Side-chain replacements in a minibinder against PTS sugar transporter subunit IIA

The target is PTS sugar transporter subunit IIA from Companilactobacillus sp.

Target sequence: MKISLRNNFENVELTNNNQIEAVKKTAELLAIDLGASYQEIVSGLFAREAVSDTDVGEGVVINHAYSSDVKEPVLFVVSFDHEIGWNYPDVTPVDTIIAIVLPVSFQDHNFVQSVRDNVRLKIETGETFTDVRIDSANNAELDDNLNTFLLHPALA

Starting binder sequence: DDDDEDLAILFFLMLENFAREILENLDDFTEDEIERNAKRFFFIVIEAVSQHEKSRGGGGTPTVYIILKEAMPELIAVLKILLEIRRRRRRRR

All structures described here, and every gain, loss or lack of change in binding, are computed rather than measured.

The mutant N37L shows a loss of predicted affinity relative to the starting design. Binder N37, in helix 2, lies against target V51 and hydrogen-bonds to its backbone. With leucine, the binder cannot be placed reliably on the target. Leucine has no polar group to make that bond, which may account for the loss. The starting design remains the current lead.

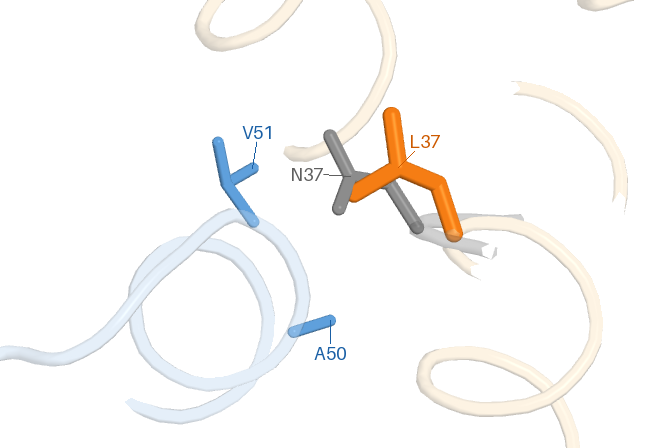
N37L beside target A50 and V51, with the old side chain in gray, the new one in orange and target residues in blue. Each close-up shows one of several predicted models, with close polar atoms joined by dashes; the text counts only contacts that most of the models share.

For binding to the target, F43A is predicted to be neutral. Binder F43, in helix 2, rests against target Y88, whereas alanine makes no lasting contact. Nearby, binder A48 loses its backbone hydrogen bond to target K24 and binder Q51 leaves target E21, while binder N17 adds contact with target S43. The phenyl ring appears dispensable in this design, and the current lead is unchanged.

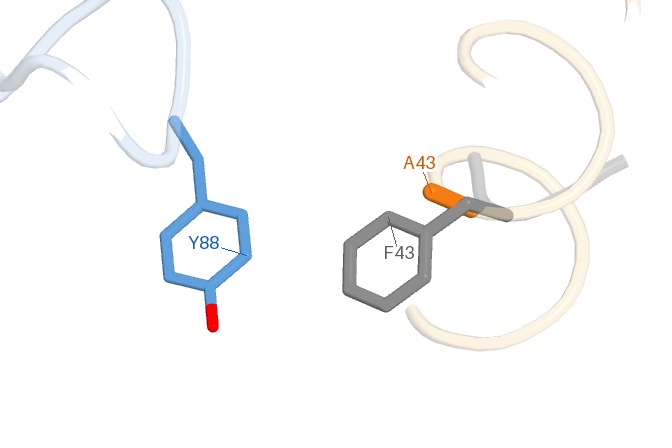
F43A, shown with target Y88.

The short version for F43L: no change in binding is expected. Leucine retains more hydrophobic bulk than alanine, yet it also fails to hold target Y88, and binder A48 loses its contacts with target K24 and F46. This again suggests that the starting design depends little on F43. The replacement is not kept.

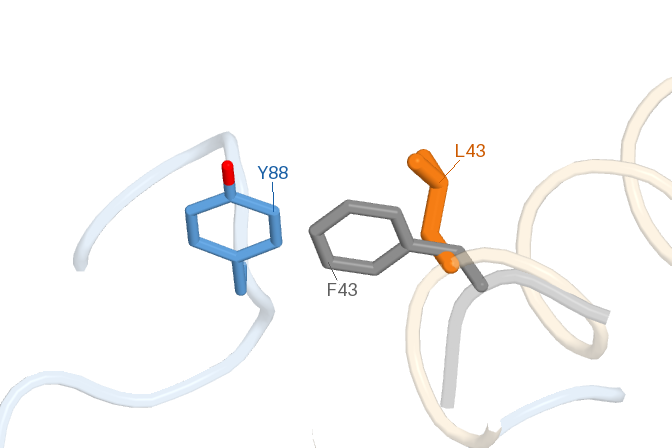
F43L, shown with target Y88.

The mutant F18L+K39D gains predicted affinity. In helix 1, binder F18 lies against target A50 and V51, and the smaller leucine meets target A47 instead. Binder position 39, in helix 2, has no persistent target contact as either lysine or aspartate. Elsewhere, binder R20 gains hydrogen bonds to the backbone of target V104 and F106, and binder N25 gains one to target Y66, while binder E21 and N37 lose contact with target V51. Removing the ring may let helix 1 settle where these new bonds can form, but neither replacement is tested alone. Both are carried forward in the current lead.

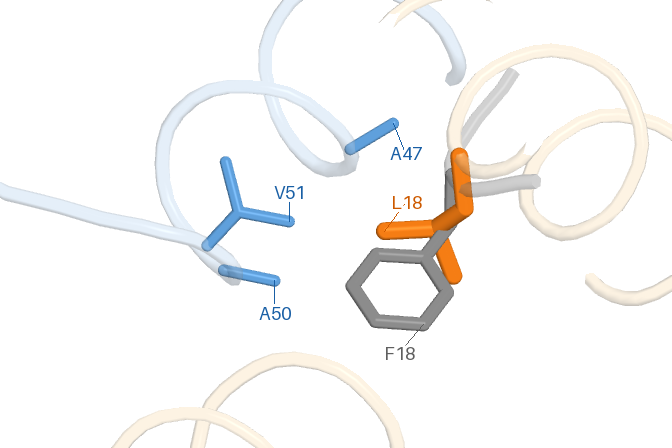
F18L, shown with target A47, A50 and V51.

In the model, F29K+E47D is strongly detrimental to binding. Binder F29, in the loop between helices 1 and 2, covers target V51, and binder E47, in helix 2, touches target I20. The mutant yields no dependable complex. Lysine brings a charge to a hydrophobic contact, and aspartate offers less reach than glutamate, so either could be responsible. Both are discarded.

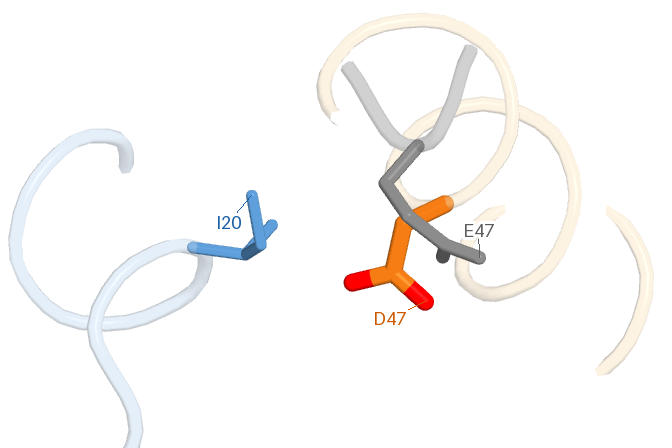
E47D, shown with target I20.

For F43Y, the predicted result is better binding. In the current lead, binder F43 touches both target I20 and Y88, and tyrosine keeps these partners. It preserves the aromatic ring and adds a hydroxyl, which might suit a partly exposed site. However, no new hydrogen bond to the target appears, and the contacts do not explain the gain. Y43 joins the current lead.

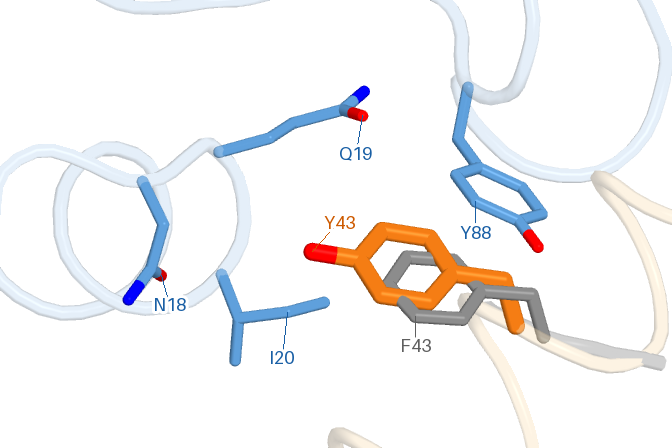
F43Y, shown with target N18, Q19, I20 and Y88.

The mutant F29W+F41Y suffers a large loss of predicted affinity. In the current lead, binder F29 sits against target V51 and S52, and binder F41, in helix 2, against target A50. Both replacements enlarge an aromatic side chain and add a polar group, and the binding arrangement becomes uncertain. The surface around target A50 and V51 may lack room for them, although their effects cannot be separated. Both phenylalanines stay.

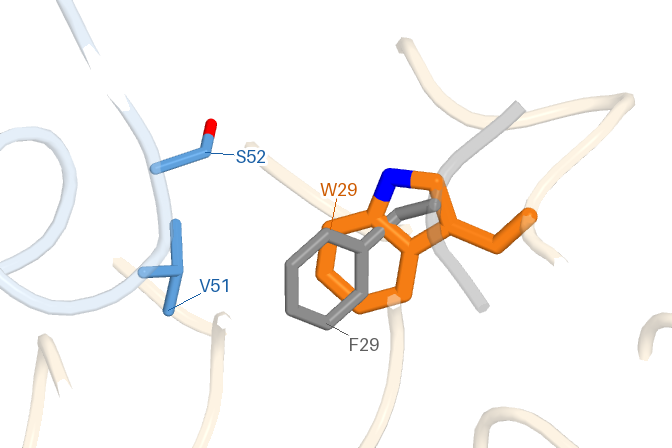
F29W near target V51 and S52, with the mutant laid onto the earlier design's pose.

E21H+Y43G is expected to be highly detrimental to binding. Binder E21, in helix 1, lies along target R48 and hydrogen-bonds to target H64, while binder Y43 contacts target I20 and Y88. No reliable placement emerges for the mutant. Histidine removes a negative charge that suits an arginine and a histidine, and glycine removes the ring and may destabilize helix 2. Either or both could contribute, and the current lead stands.

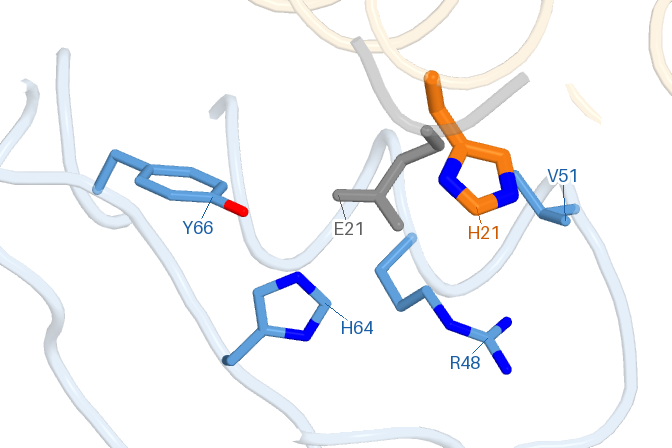
E21H, shown with target R48, V51, H64 and Y66.

In short, R20G+Y43N is predicted to bind much worse. Binder R20, in helix 1, lies against target Y66 and reaches the backbone of target V104 and F106. Glycine cannot supply these interactions, and asparagine is a poor substitute for the binder Y43 ring against target I20 and Y88. Both new residues also tend to weaken helices. The model finds no convincing complex, and the pair, whose shares in the loss are unresolved, is dropped.

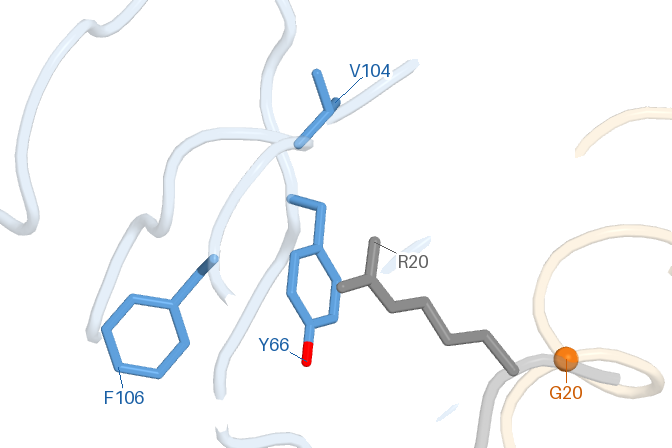
R20G, shown with target Y66, V104 and F106.

The mutant N25S+R40Q shows a steep fall in predicted affinity. Binder N25, at the end of helix 1, hydrogen-bonds to target Y66. Binder R40, in helix 2, touches target S52 and forms a salt bridge with target D53. The mutant's position on the target is poorly defined. Serine may be too short to reach the tyrosine, and neutral glutamine cannot form a salt bridge, but the pairing does not show which matters more. Neither is retained.

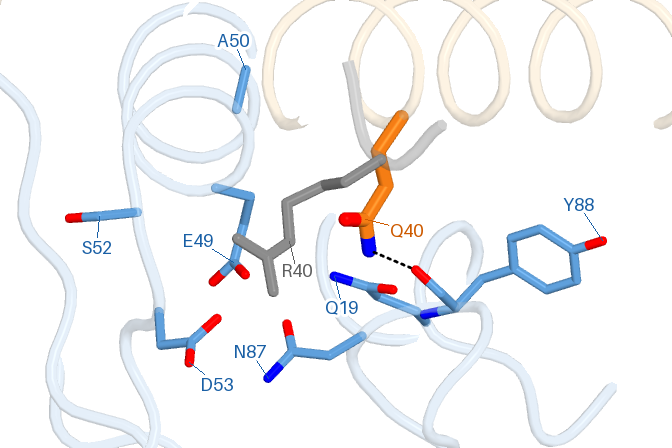
R40Q, shown with target residues including S52, D53 and Y88.

For binding to the target, S55E is computed to be severely detrimental. Binder S55, in the loop after helix 2, makes no lasting target contact, yet glutamate here leaves the model without a trustworthy complex. The contacts offer no explanation, though the larger, charged side chain might disturb the end of the helix. The current lead keeps its serine.

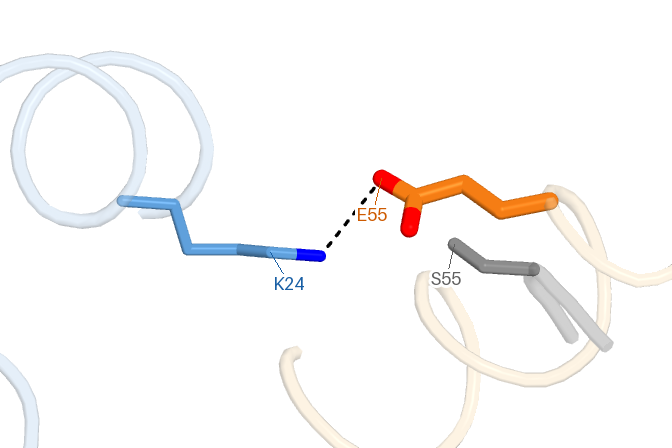
S55E, shown with target K24.

For M14W+R20Q, the predicted result is much weaker binding. Binder M14, in helix 1, fits against target S43 and F46, where a rigid tryptophan may be harder to accommodate than flexible methionine. Glutamine is shorter than binder R20 and lacks the guanidinium group suited to bonding with the backbone of target V104 and F106. The mutant has no well-supported binding arrangement, and the loss cannot be assigned to one replacement. The current lead is unchanged.

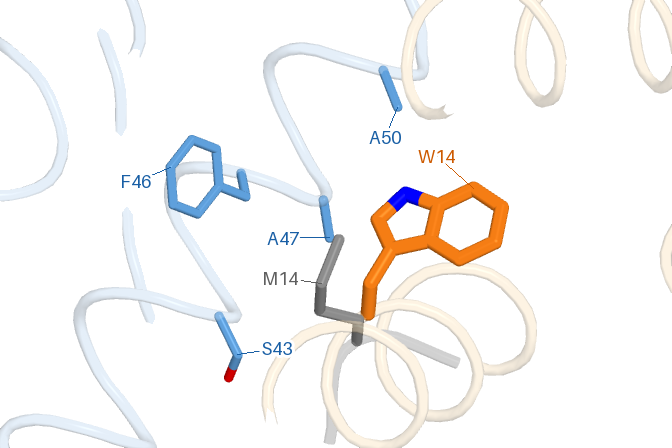
M14W, shown with target S43, F46, A47 and A50.

The mutant L13R+L18V is about level with the current lead in predicted affinity. In helix 1, binder R13 touches target Q39 as leucine does, plausibly through the aliphatic part of its side chain. Binder V18 keeps the contact with target A47 and adds target V51, while binder R40 loses contact with target S52. Both positions seem to allow some variation, unless opposing effects cancel. The pair is not carried forward.

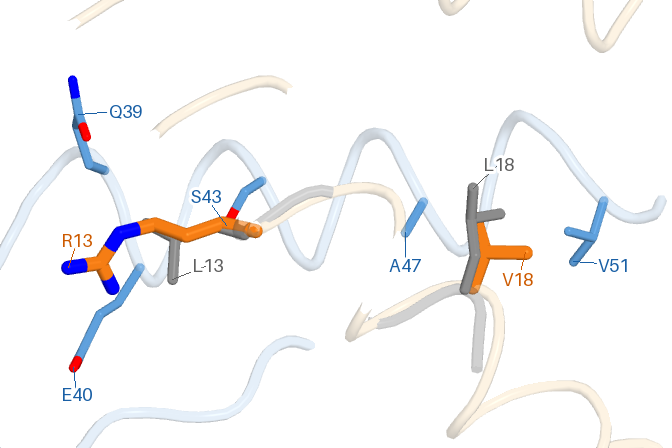
L13R and L18V, shown with target Q39, E40, S43, A47 and V51.

R20S is predicted to be strongly detrimental to binding. Serine is far too short to reproduce the reach of binder R20 across target Y66 to the backbone of target V104 and F106, and the complex is no longer modelled with confidence. This single replacement isolates the importance of the arginine in the current lead. It also suggests that losing R20 could suffice to explain the paired mutants containing R20G and R20Q. Arginine stays.

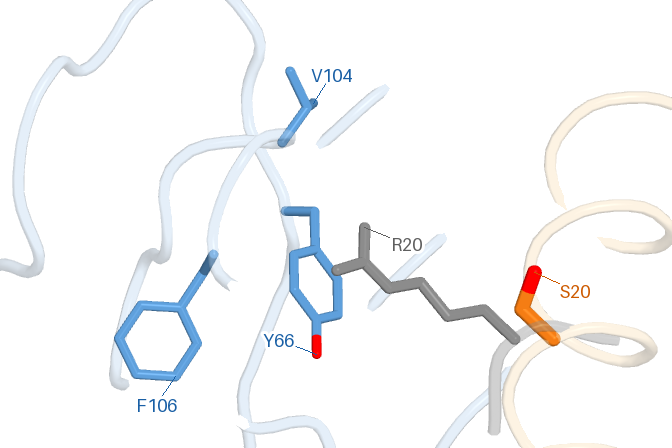
R20S, shown with target Y66, V104 and F106.

The short version for N37S: it is expected to bind worse. Binder N37 hydrogen-bonds to the backbone of target V51 in the current lead, and serine keeps that bond while also touching the valine. Binder E21 gains contact with target V51, and binder Q51 a hydrogen bond to target K24. However, binder R20 loses its bonds to target V104 and F106, and binder N25 its bond to target Y66. The cost thus seems to arise in helix 1, perhaps through a shift in how the binder sits. Given the N37L result as well, hydrogen bonding alone does not explain the preference for asparagine, which is retained.

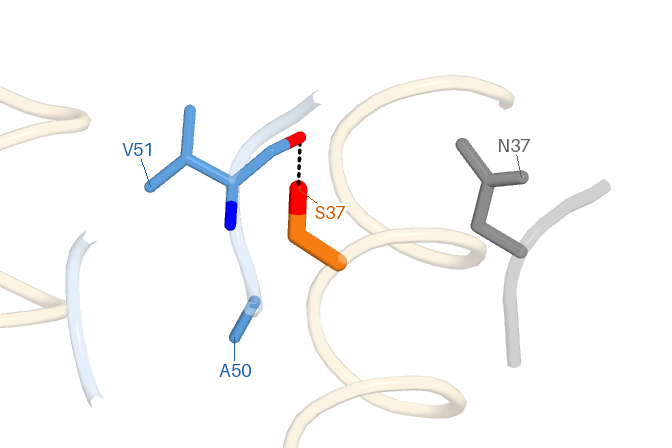
N37S near target A50 and V51, with the old binder laid onto the new pose.

The mutant Q51S shows a large gain in predicted affinity. Binder Q51, late in helix 2, touches target I20. Serine gives up that contact and instead takes part in a backbone hydrogen bond with target K24. The neighboring binder H52 now lies against target K24 and Y38 and hydrogen-bonds to the tyrosine. The smaller side chain probably lets this end of the helix approach the target more closely. The replacement is carried forward.

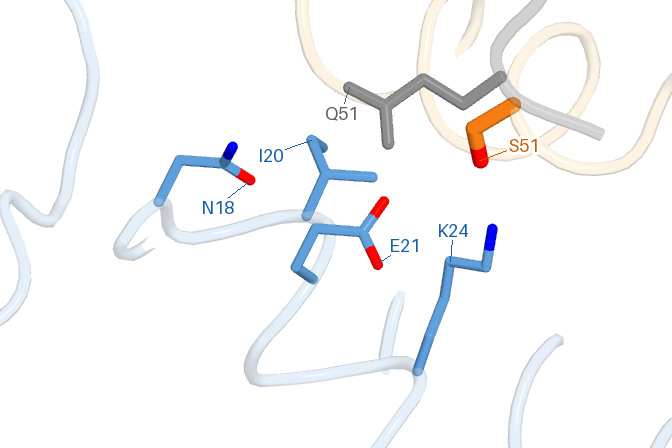
Q51S, shown with target N18, I20, E21 and K24.

The best design overall is F18L+K39D+F43Y+Q51S, which has a confidently modelled interface and is predicted to bind far better than the starting design.

Final binder sequence: DDDDEDLAILFFLMLENLAREILENLDDFTEDEIERNADRFFYIVIEAVSSHEKSRGGGGTPTVYIILKEAMPELIAVLKILLEIRRRRRRRR

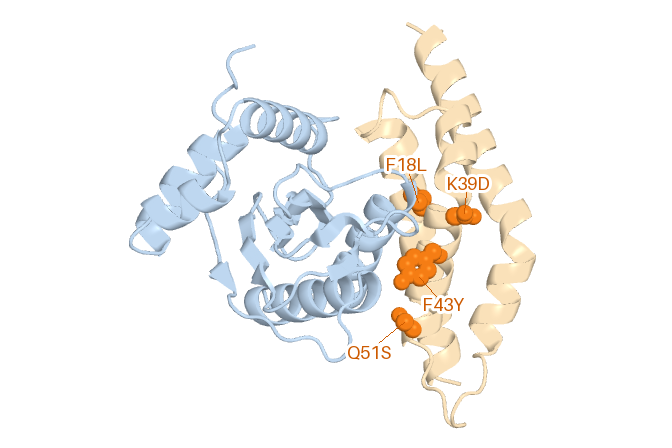
The final complex, with the target in pale blue, the binder in pale orange and side chains that differ from the start as orange spheres.

For this target, the predictions favor a binder that lays hydrophobic side chains along the helical stretch from target S43 to V51 and surrounds them with polar contacts. Binder M14, L18, F29, F41 and I44 cover that stretch, and a moderate aliphatic residue appears to suit position 18. The best-supported polar requirement is a long hydrogen-bond donor, binder R20, reaching the backbone of target V104 and F106. Evidence from paired replacements, which is less certain, supports acidic binder E21 by target R48 and H64, binder N25 by target Y66, and basic binder R40 opposite target D53.

Along binder helix 2, the predictions favor asparagine at 37, tyrosine at 43 against target I20 and Y88, and a small serine at 51, with binder H52 engaging target K24 and Y38. They argue against shortening binder R20, placing leucine or serine at 37, and introducing glutamate at 55. More tentatively, they disfavor a charge at binder position 29 and bulkier aromatic residues at 14, 29 and 41.